Researcher: Which surface does this nanobody cover on its target, the UPF0122 protein HXK80_08675 from a Lachnospiraceae bacterium?
Target sequence: MDGIIDLGRLYDFYGELLTVHQRQIYEAAVYEDLSLNEIAKENGITKQGVHDLIRRCTRTMEAYEEKLHMIERFQRLQALCEETSTLCQDASLSREELAAGTEEKLQLMLQAISQD
Starting nanobody: EVQLVESGGGLVQPGGSLRLSCTASGMGAYGLKAGWYRQAPGNQRELAATIRGAILIKYADSVKGRFTISRDKNTVYLQMNSLKPEDTAVYYCHLRVLTGEADIEDYWGQGTQVTVSS

Here is the predicted structure of the unmutated complex.
Amino acid sequence: MDGIIDLGRLYDFYGELLTVHQRQIYEAAVYEDLSLNEIAKENGITKQGVHDLIRRCTRTMEAYEEKLHMIERFQRLQALCEETSTLCQDASLSREELAAGTEEKLQLMLQAISQD
Amino acid sequence: EVQLVESGGGLVQPGGSLRLSCTASGMGAYGLKAGWYRQAPGNQRELAATIRGAILIKYADSVKGRFTISRDKNTVYLQMNSLKPEDTAVYYCHLRVLTGEADIEDYWGQGTQVTVSS
């Protein structure tokens, strides 16, 4: 992936797998808008040390996503939920059309849940 | 090294909707925060919305309930509904990143015009 890596999204799904120290530094950068210098001072390390820690944590969480696909699966489920909601709000559908469409979306949701 | 390309602005009547897009490109950059800011003629640039990860979203009071910020990979969106003449402004995409040189930098798009005509 050649784009910008969203650190907050990785942390939302996999941050609990990091150590307490790693989480404190990662959250300071992502949630608290602290500069690397401020984080470095608070932790008694260098600015480059903070950057290296964030990079290693990011690689670790990316490796978890490559094996577990939790972000991908939840994104798929969210899309299916939104499609189902749209279906349920379509007044032009007969009862039979709504039932069939809803059953199809539920089966796709079950497939996404069991995707391993 | 990050480049931001905005689109989706235009002319719309009051009550209408627009969806702004901002696509980011850049190698080795870590995204910390994304947002949309706006600037009406004669005013200072002001926050409309920011997003960090999936859960930390903030809106200006003037747009709350009408605008929705979202992000999909390298694209940040602003869905603008129930538009009012007061929403007329140039809208700027903002991205805060951690660079490969251990620096935090702020990048801005060139802006996209939104005009709500009465």

Modeller: It covers a short strand near the target's N-terminus, neighbouring helices and the loop around Asp33. All structures and binding effects here are computed predictions, not measurements. Numbering is sequential along each chain, without an antibody scheme. Each variant is compared with the reference, the best design so far.

Researcher: What does p.Leu32Asn/p.Leu56Val do? Leu32 in CDR1 rests on target Ala29 and Val30, and Leu56 in CDR2 on target Tyr31.

Modeller: It is far inferior by the score, and no reliable pose emerges. A polar asparagine may suit that nonpolar patch poorly, but the two replacements cannot be separated.

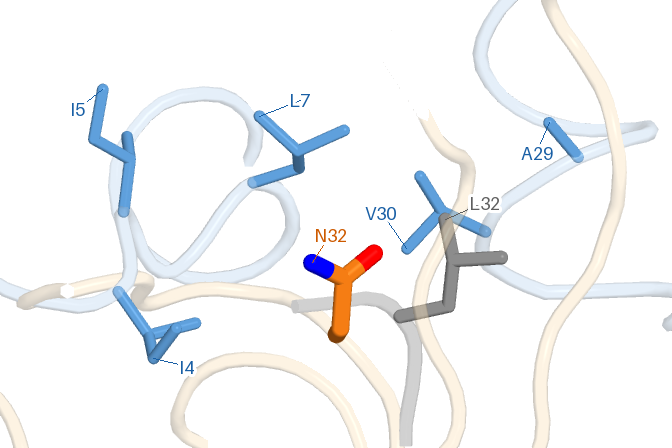
p.Leu32Asn laid onto the earlier pose near target Ala29 and Val30, with the old side chain gray, the new one orange and target residues blue. Dashes in these pictures mark polar contacts in a single prediction; the description keeps to bonds found in a majority of the models.

Researcher: And p.Ala102Asp, where the CDR3 alanine lies against target His51?

Modeller: The score is essentially unchanged, so the reference stays. Aspartate only grazes target Leu36 and His51, apparently finding no partner for its charge.

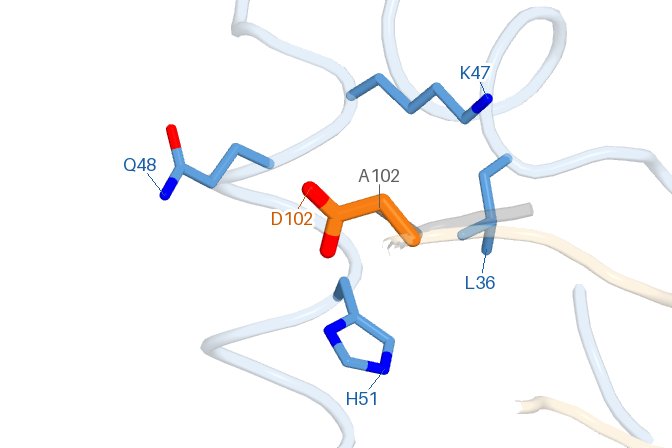
p.Ala102Asp with target Leu36, Lys47 and His51.

Researcher: Ile55 in CDR2 just brushes target Asp12. What about p.Ile55Arg?

Modeller: That variant is superior by the score and becomes the reference. Arginine lies against Asp12 and forms a salt bridge with it, although binder Leu32 loses target Ala29. A positive group probably suits this acidic spot better than a hydrocarbon does.

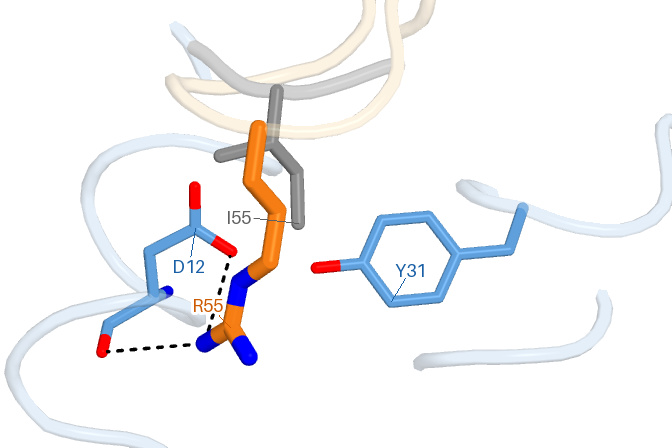
p.Ile55Arg with target Asp12 and Tyr31.

Researcher: Take p.Tyr30Trp/p.Arg55Tyr. Tyr30 in CDR1 contacts target Ile5, Leu7, Arg55 and Thr58, while the binder's Arg55 pairs with target Asp12.

Modeller: By the score it is inferior. Tryptophan keeps the same neighbours, whereas the new tyrosine only skims target Phe74. The missing salt bridge is a likely cause, though tryptophan's bulk could contribute.

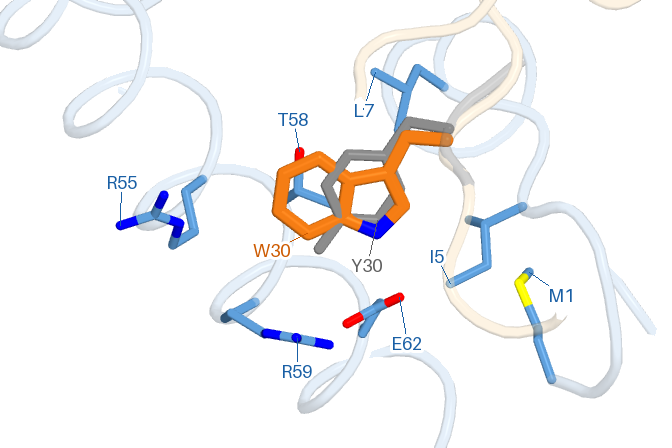
p.Tyr30Trp with target Ile5, Leu7, Arg55 and Thr58.

Researcher: How does p.Ile104Leu fare? This CDR3 isoleucine sits on target Ser35.

Modeller: It scores about level and is not kept. Leucine leans on target Leu36 instead, while binder Leu32 and Arg52 gain packing on target Ala29 and Asp33, respectively. Either aliphatic shape seems acceptable here.

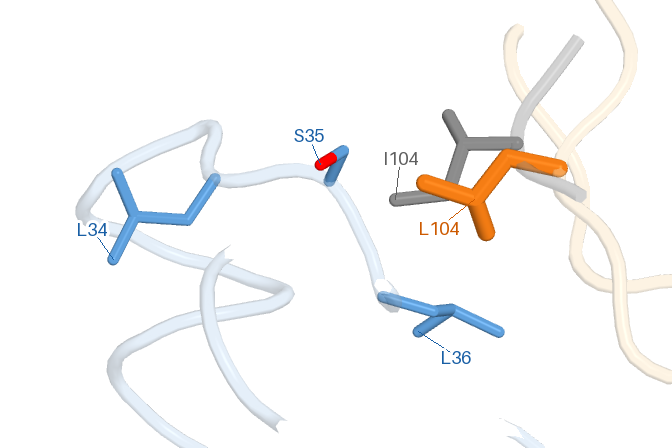
p.Ile104Leu with target Leu34, Ser35 and Leu36.

Researcher: What follows from p.Arg55Gly, at the binder arginine paired with target Asp12?

Modeller: The result is inferior by the score. Glycine makes no lasting contact, and new packing of binder Ala54 on Asp12 does not compensate. This single replacement supports a real contribution from the arginine side chain to predicted binding.

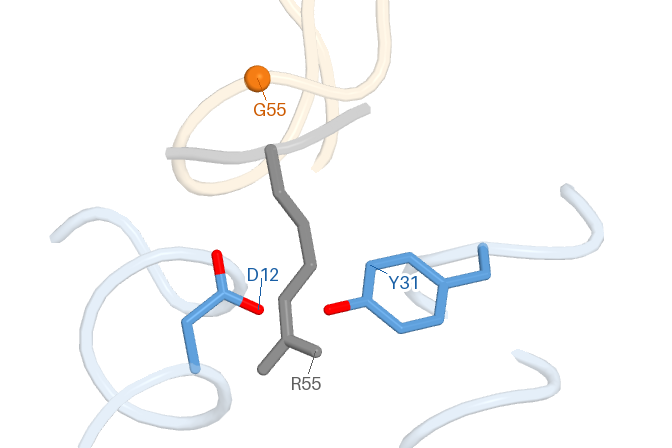
p.Arg55Gly with target Asp12 and Tyr31.

Researcher: Leu98 in CDR3 nestles against target Leu36, His51 and Ile54. What about p.Leu98Thr?

Modeller: The score rates it inferior. Threonine hardly reaches Leu36 and His51 and loses Ile54. It is probably too short and polar to cover this largely hydrophobic patch.

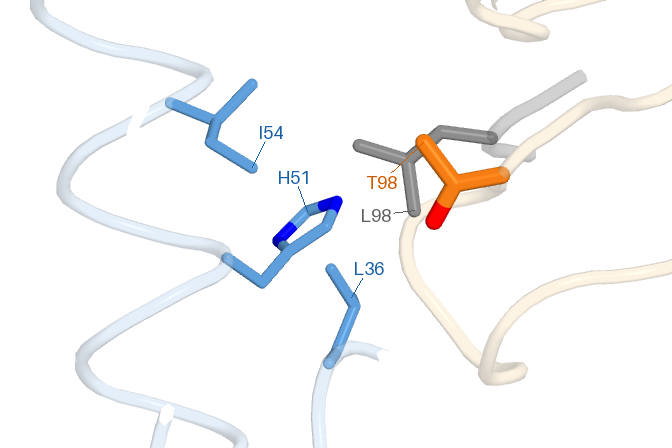
p.Leu98Thr with target Leu36, His51 and Ile54.

Researcher: Consider p.Arg52Pro/p.Ile104Ala. Arg52 in CDR2 hydrogen-bonds to the backbone of target Val30 and Tyr31, packs against Tyr31 and forms a salt bridge with Asp33. Ile104 touches target Ser35.

Modeller: This pair is inferior by the score. Proline retains only the Tyr31 packing, and alanine makes just a glancing contact with target Leu36. Losing the polar network probably costs something, but either replacement could be responsible.

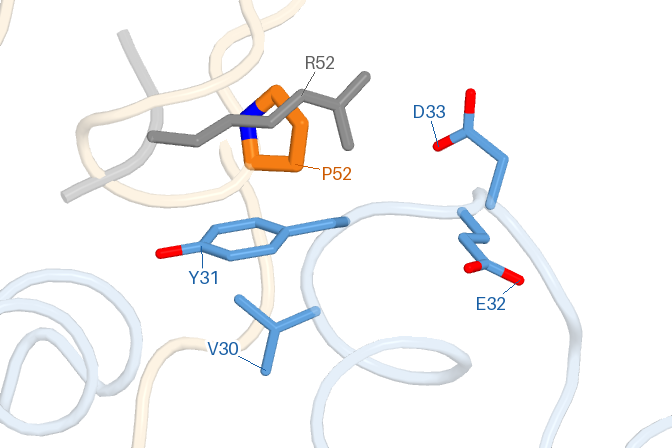
p.Arg52Pro with target Val30, Tyr31 and Asp33.

Researcher: And p.Gly28Ser/p.Ala29Val in CDR1? Gly28 grazes target Gly3, and Ala29 bonds backbone to backbone with target Ile5.

Modeller: There is no appreciable change in the score, and neither is kept. Serine brushes target Asp2 and Gly3. Valine preserves the Ile5 bond, adds one to Gly3 and packs against target Ile4, as binder Ala24 now does too. These extra contacts do not explain the flat result.

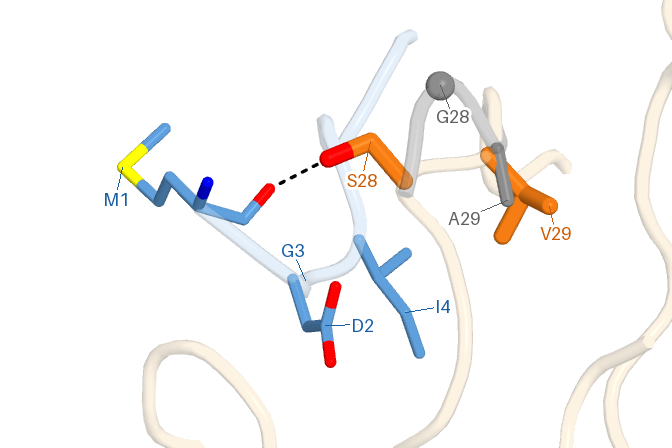
p.Gly28Ser/p.Ala29Val with target Asp2, Gly3 and Ile4.

Researcher: What happens with p.Leu98Gly, at the leucine covering target Leu36, His51 and Ile54?

Modeller: It comes out far inferior by the score, with no dependable pose. Shortening this side chain hurts and removing it hurts more, which suggests that leucine anchors CDR3. Glycine may also loosen the loop.

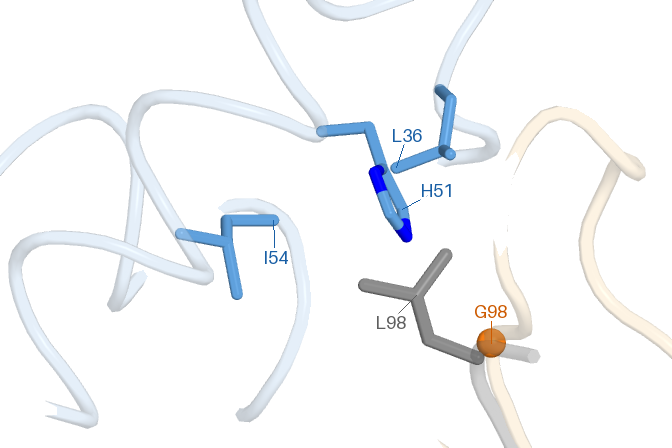
p.Leu98Gly with target Leu36, His51 and Ile54.

Researcher: What of p.Leu56Gly/p.Gly100Asp? Leu56 rests on target Tyr31, and the backbone of Gly100 in CDR3 hydrogen-bonds to target Arg55.

Modeller: Superior by the score, this variant becomes the reference. Aspartate forms a salt bridge with target Arg55, while Gly56 scarcely meets Tyr31. Binder Arg52 gains a backbone hydrogen bond to Tyr31, and Leu32 regains target Ala29. Charge pairing may help, but neither replacement is tested alone.

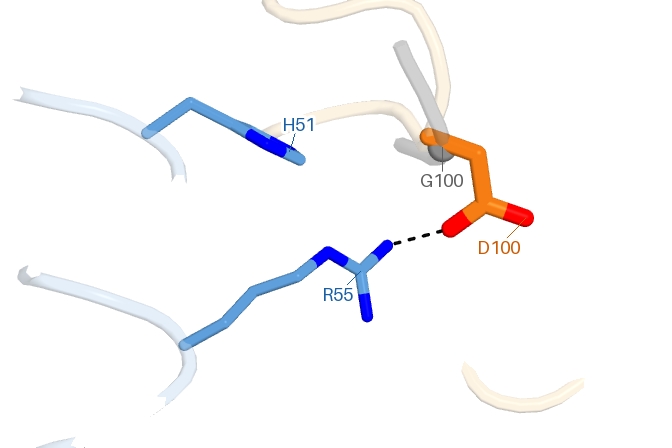
p.Gly100Asp with target His51 and Arg55.

Researcher: How about p.Ala29Lys/p.Arg52Lys? Binder Ala29 pairs with the backbone of target Ile5, and Arg52 engages target Val30, Tyr31 and Asp33.

Modeller: The score is much the same, so the reference stands. Lys29 keeps the backbone bond and rests on target Ile4. Lys52 retains only the Asp33 salt bridge. Binder Lys33 loses its own bridge to Asp33, and Leu32 loses target Ala29 and Val30. Perhaps positive charge at 52 suffices, or the new packing offsets the losses.

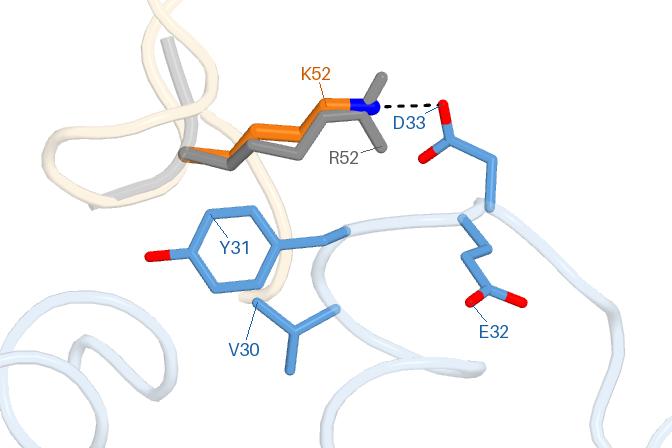
p.Arg52Lys with target Val30, Tyr31 and Asp33.

Researcher: Now p.Ala54Ile/p.Asp103Asn. The backbone of Ala54 in CDR2 hydrogen-bonds to target Asp12, and Asp103 in CDR3 by now only brushes target Leu36 and Lys47.

Modeller: The pair is superior by the score and is carried forward. Isoleucine keeps the backbone bond and packs against target Arg9, Phe13 and Phe74, while asparagine hydrogen-bonds to Lys47. Binder Ala29 and framework Arg71 gain backbone hydrogen bonds to target Gly3 and Arg9, respectively, though Leu32 loses target Ala29. Covering an aromatic patch beyond alanine's reach plausibly helps, but the credit cannot be divided.

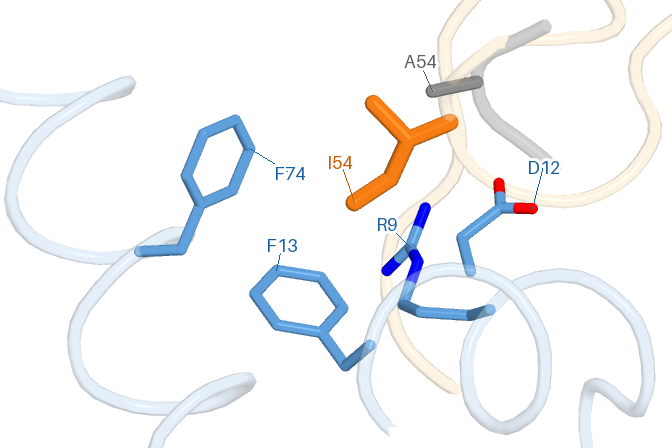
p.Ala54Ile with target Arg9, Asp12, Phe13 and Phe74.

Researcher: What comes of p.Tyr30Asp/p.Thr99Ile? Tyr30 lies on target Ile5, Leu7, Arg55 and Thr58, and the backbone of Thr99 in CDR3 hydrogen-bonds to target His51.

Modeller: By the score, that variant is far inferior. Aspartate touches only Leu7, and Ile99 has no persistent partner. Contacts with target Gly3, Ile4 and Arg9 also disappear elsewhere. A small charged group probably cannot replace a ring on this partly hydrophobic surface, although the lost His51 bond may matter too.

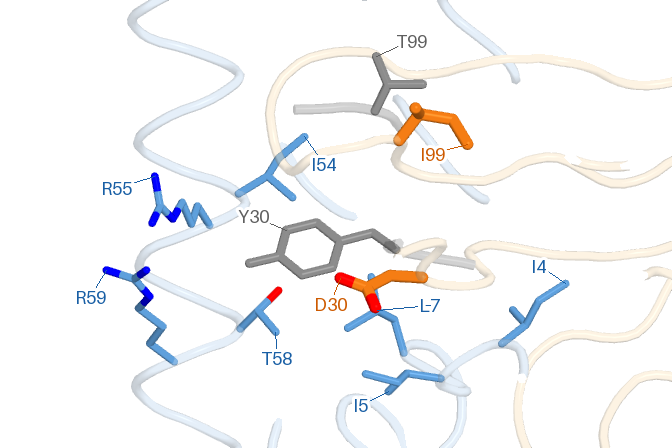
p.Tyr30Asp/p.Thr99Ile with target Ile5, Leu7, Arg55 and Thr58.

Researcher: Arg96 in CDR3 lies against target Asp33 and hydrogen-bonds to its backbone. What does p.Arg96Leu do?

Modeller: It leaves the score roughly where it is and is not adopted. Leucine makes no stable contact, and binder Ala29 loses its bond to target Gly3. Arg96 seems dispensable, perhaps because binder Lys33 and Arg52 already pair with Asp33.

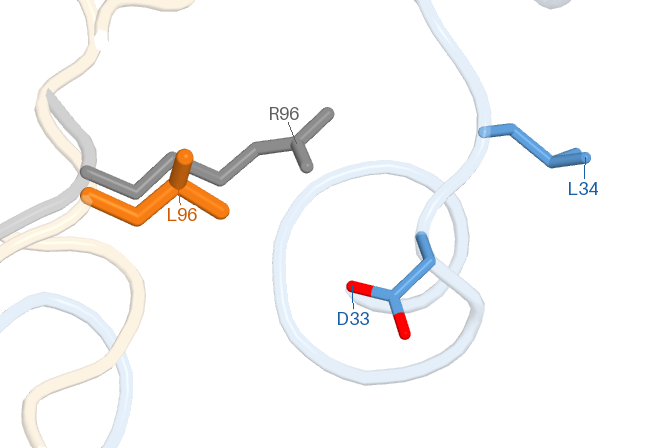
p.Arg96Leu with target Asp33 and Leu34.

Researcher: And p.Ala29Lys/p.Gly53Asn? Binder Ala29 bonds to the backbone of target Gly3 and Ile5. Gly53 in CDR2 lightly touches target Asp6, Gly8, Arg9, Asp12 and Tyr31.

Modeller: The outcome is far inferior by the score. Lysine keeps only the Ile5 bond. Asparagine presses on Gly8, Asp12 and Tyr31, hydrogen-bonding to the latter two, but binder Arg52 loses a backbone bond to Tyr31 and binder Ile54 loses Arg9. Since Lys29 appears in an earlier neutral variant, crowding at 53 is the likelier cause, though it is not isolated.

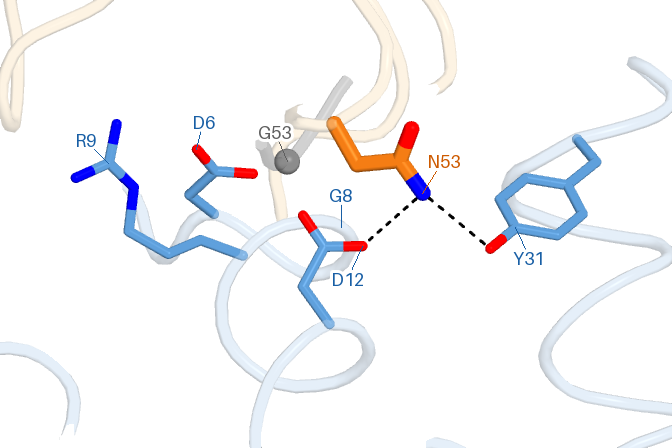
p.Gly53Asn with target Gly8, Asp12 and Tyr31.

Researcher: Which design is best overall?

Modeller: The one carrying p.Ala54Ile/p.Ile55Arg/p.Leu56Gly/p.Gly100Asp/p.Asp103Asn. It is far superior to the start by the score, with a moderately confident predicted interface. The Asp100 salt bridge is no longer evident in this model, so its role is uncertain.
Final nanobody: EVQLVESGGGLVQPGGSLRLSCTASGMGAYGLKAGWYRQAPGNQRELAATIRGIRGIKYADSVKGRFTISRDKNTVYLQMNSLKPEDTAVYYCHLRVLTDEANIEDYWGQGTQVTVSS

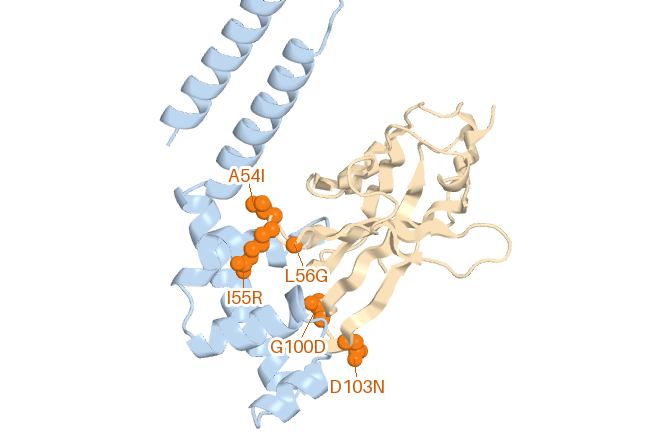
The final complex, with the target pale blue, the binder pale orange and side chains that differ from the start as orange spheres.

Researcher: What does this target want from a binder?

Modeller: The predictions most clearly favor leucine at binder position 98, against target Leu36, His51 and Ile54, and arginine at 55, beside target Asp12. In CDR1, the binder's backbone at 29 and 31 pairs with the target's N-terminal strand and adjoining residues.

Less certainly, because the evidence comes from paired replacements, they favor an aromatic ring at 30, a nonpolar side chain at 32, positive charge at 52 facing target Asp33, glycine at 53, and isoleucine at 54 against target Phe13 and Phe74. Asp100 and Asn103 accompany gains near target Arg55 and Lys47. Positions 96, 102 and 104 tolerate the single replacements tried.

The predictions argue against shrinking Leu98, removing binder Arg55, and probably against crowding position 53 or putting small polar groups at 30 and 32. Extra contacts alone do not guarantee better predicted binding.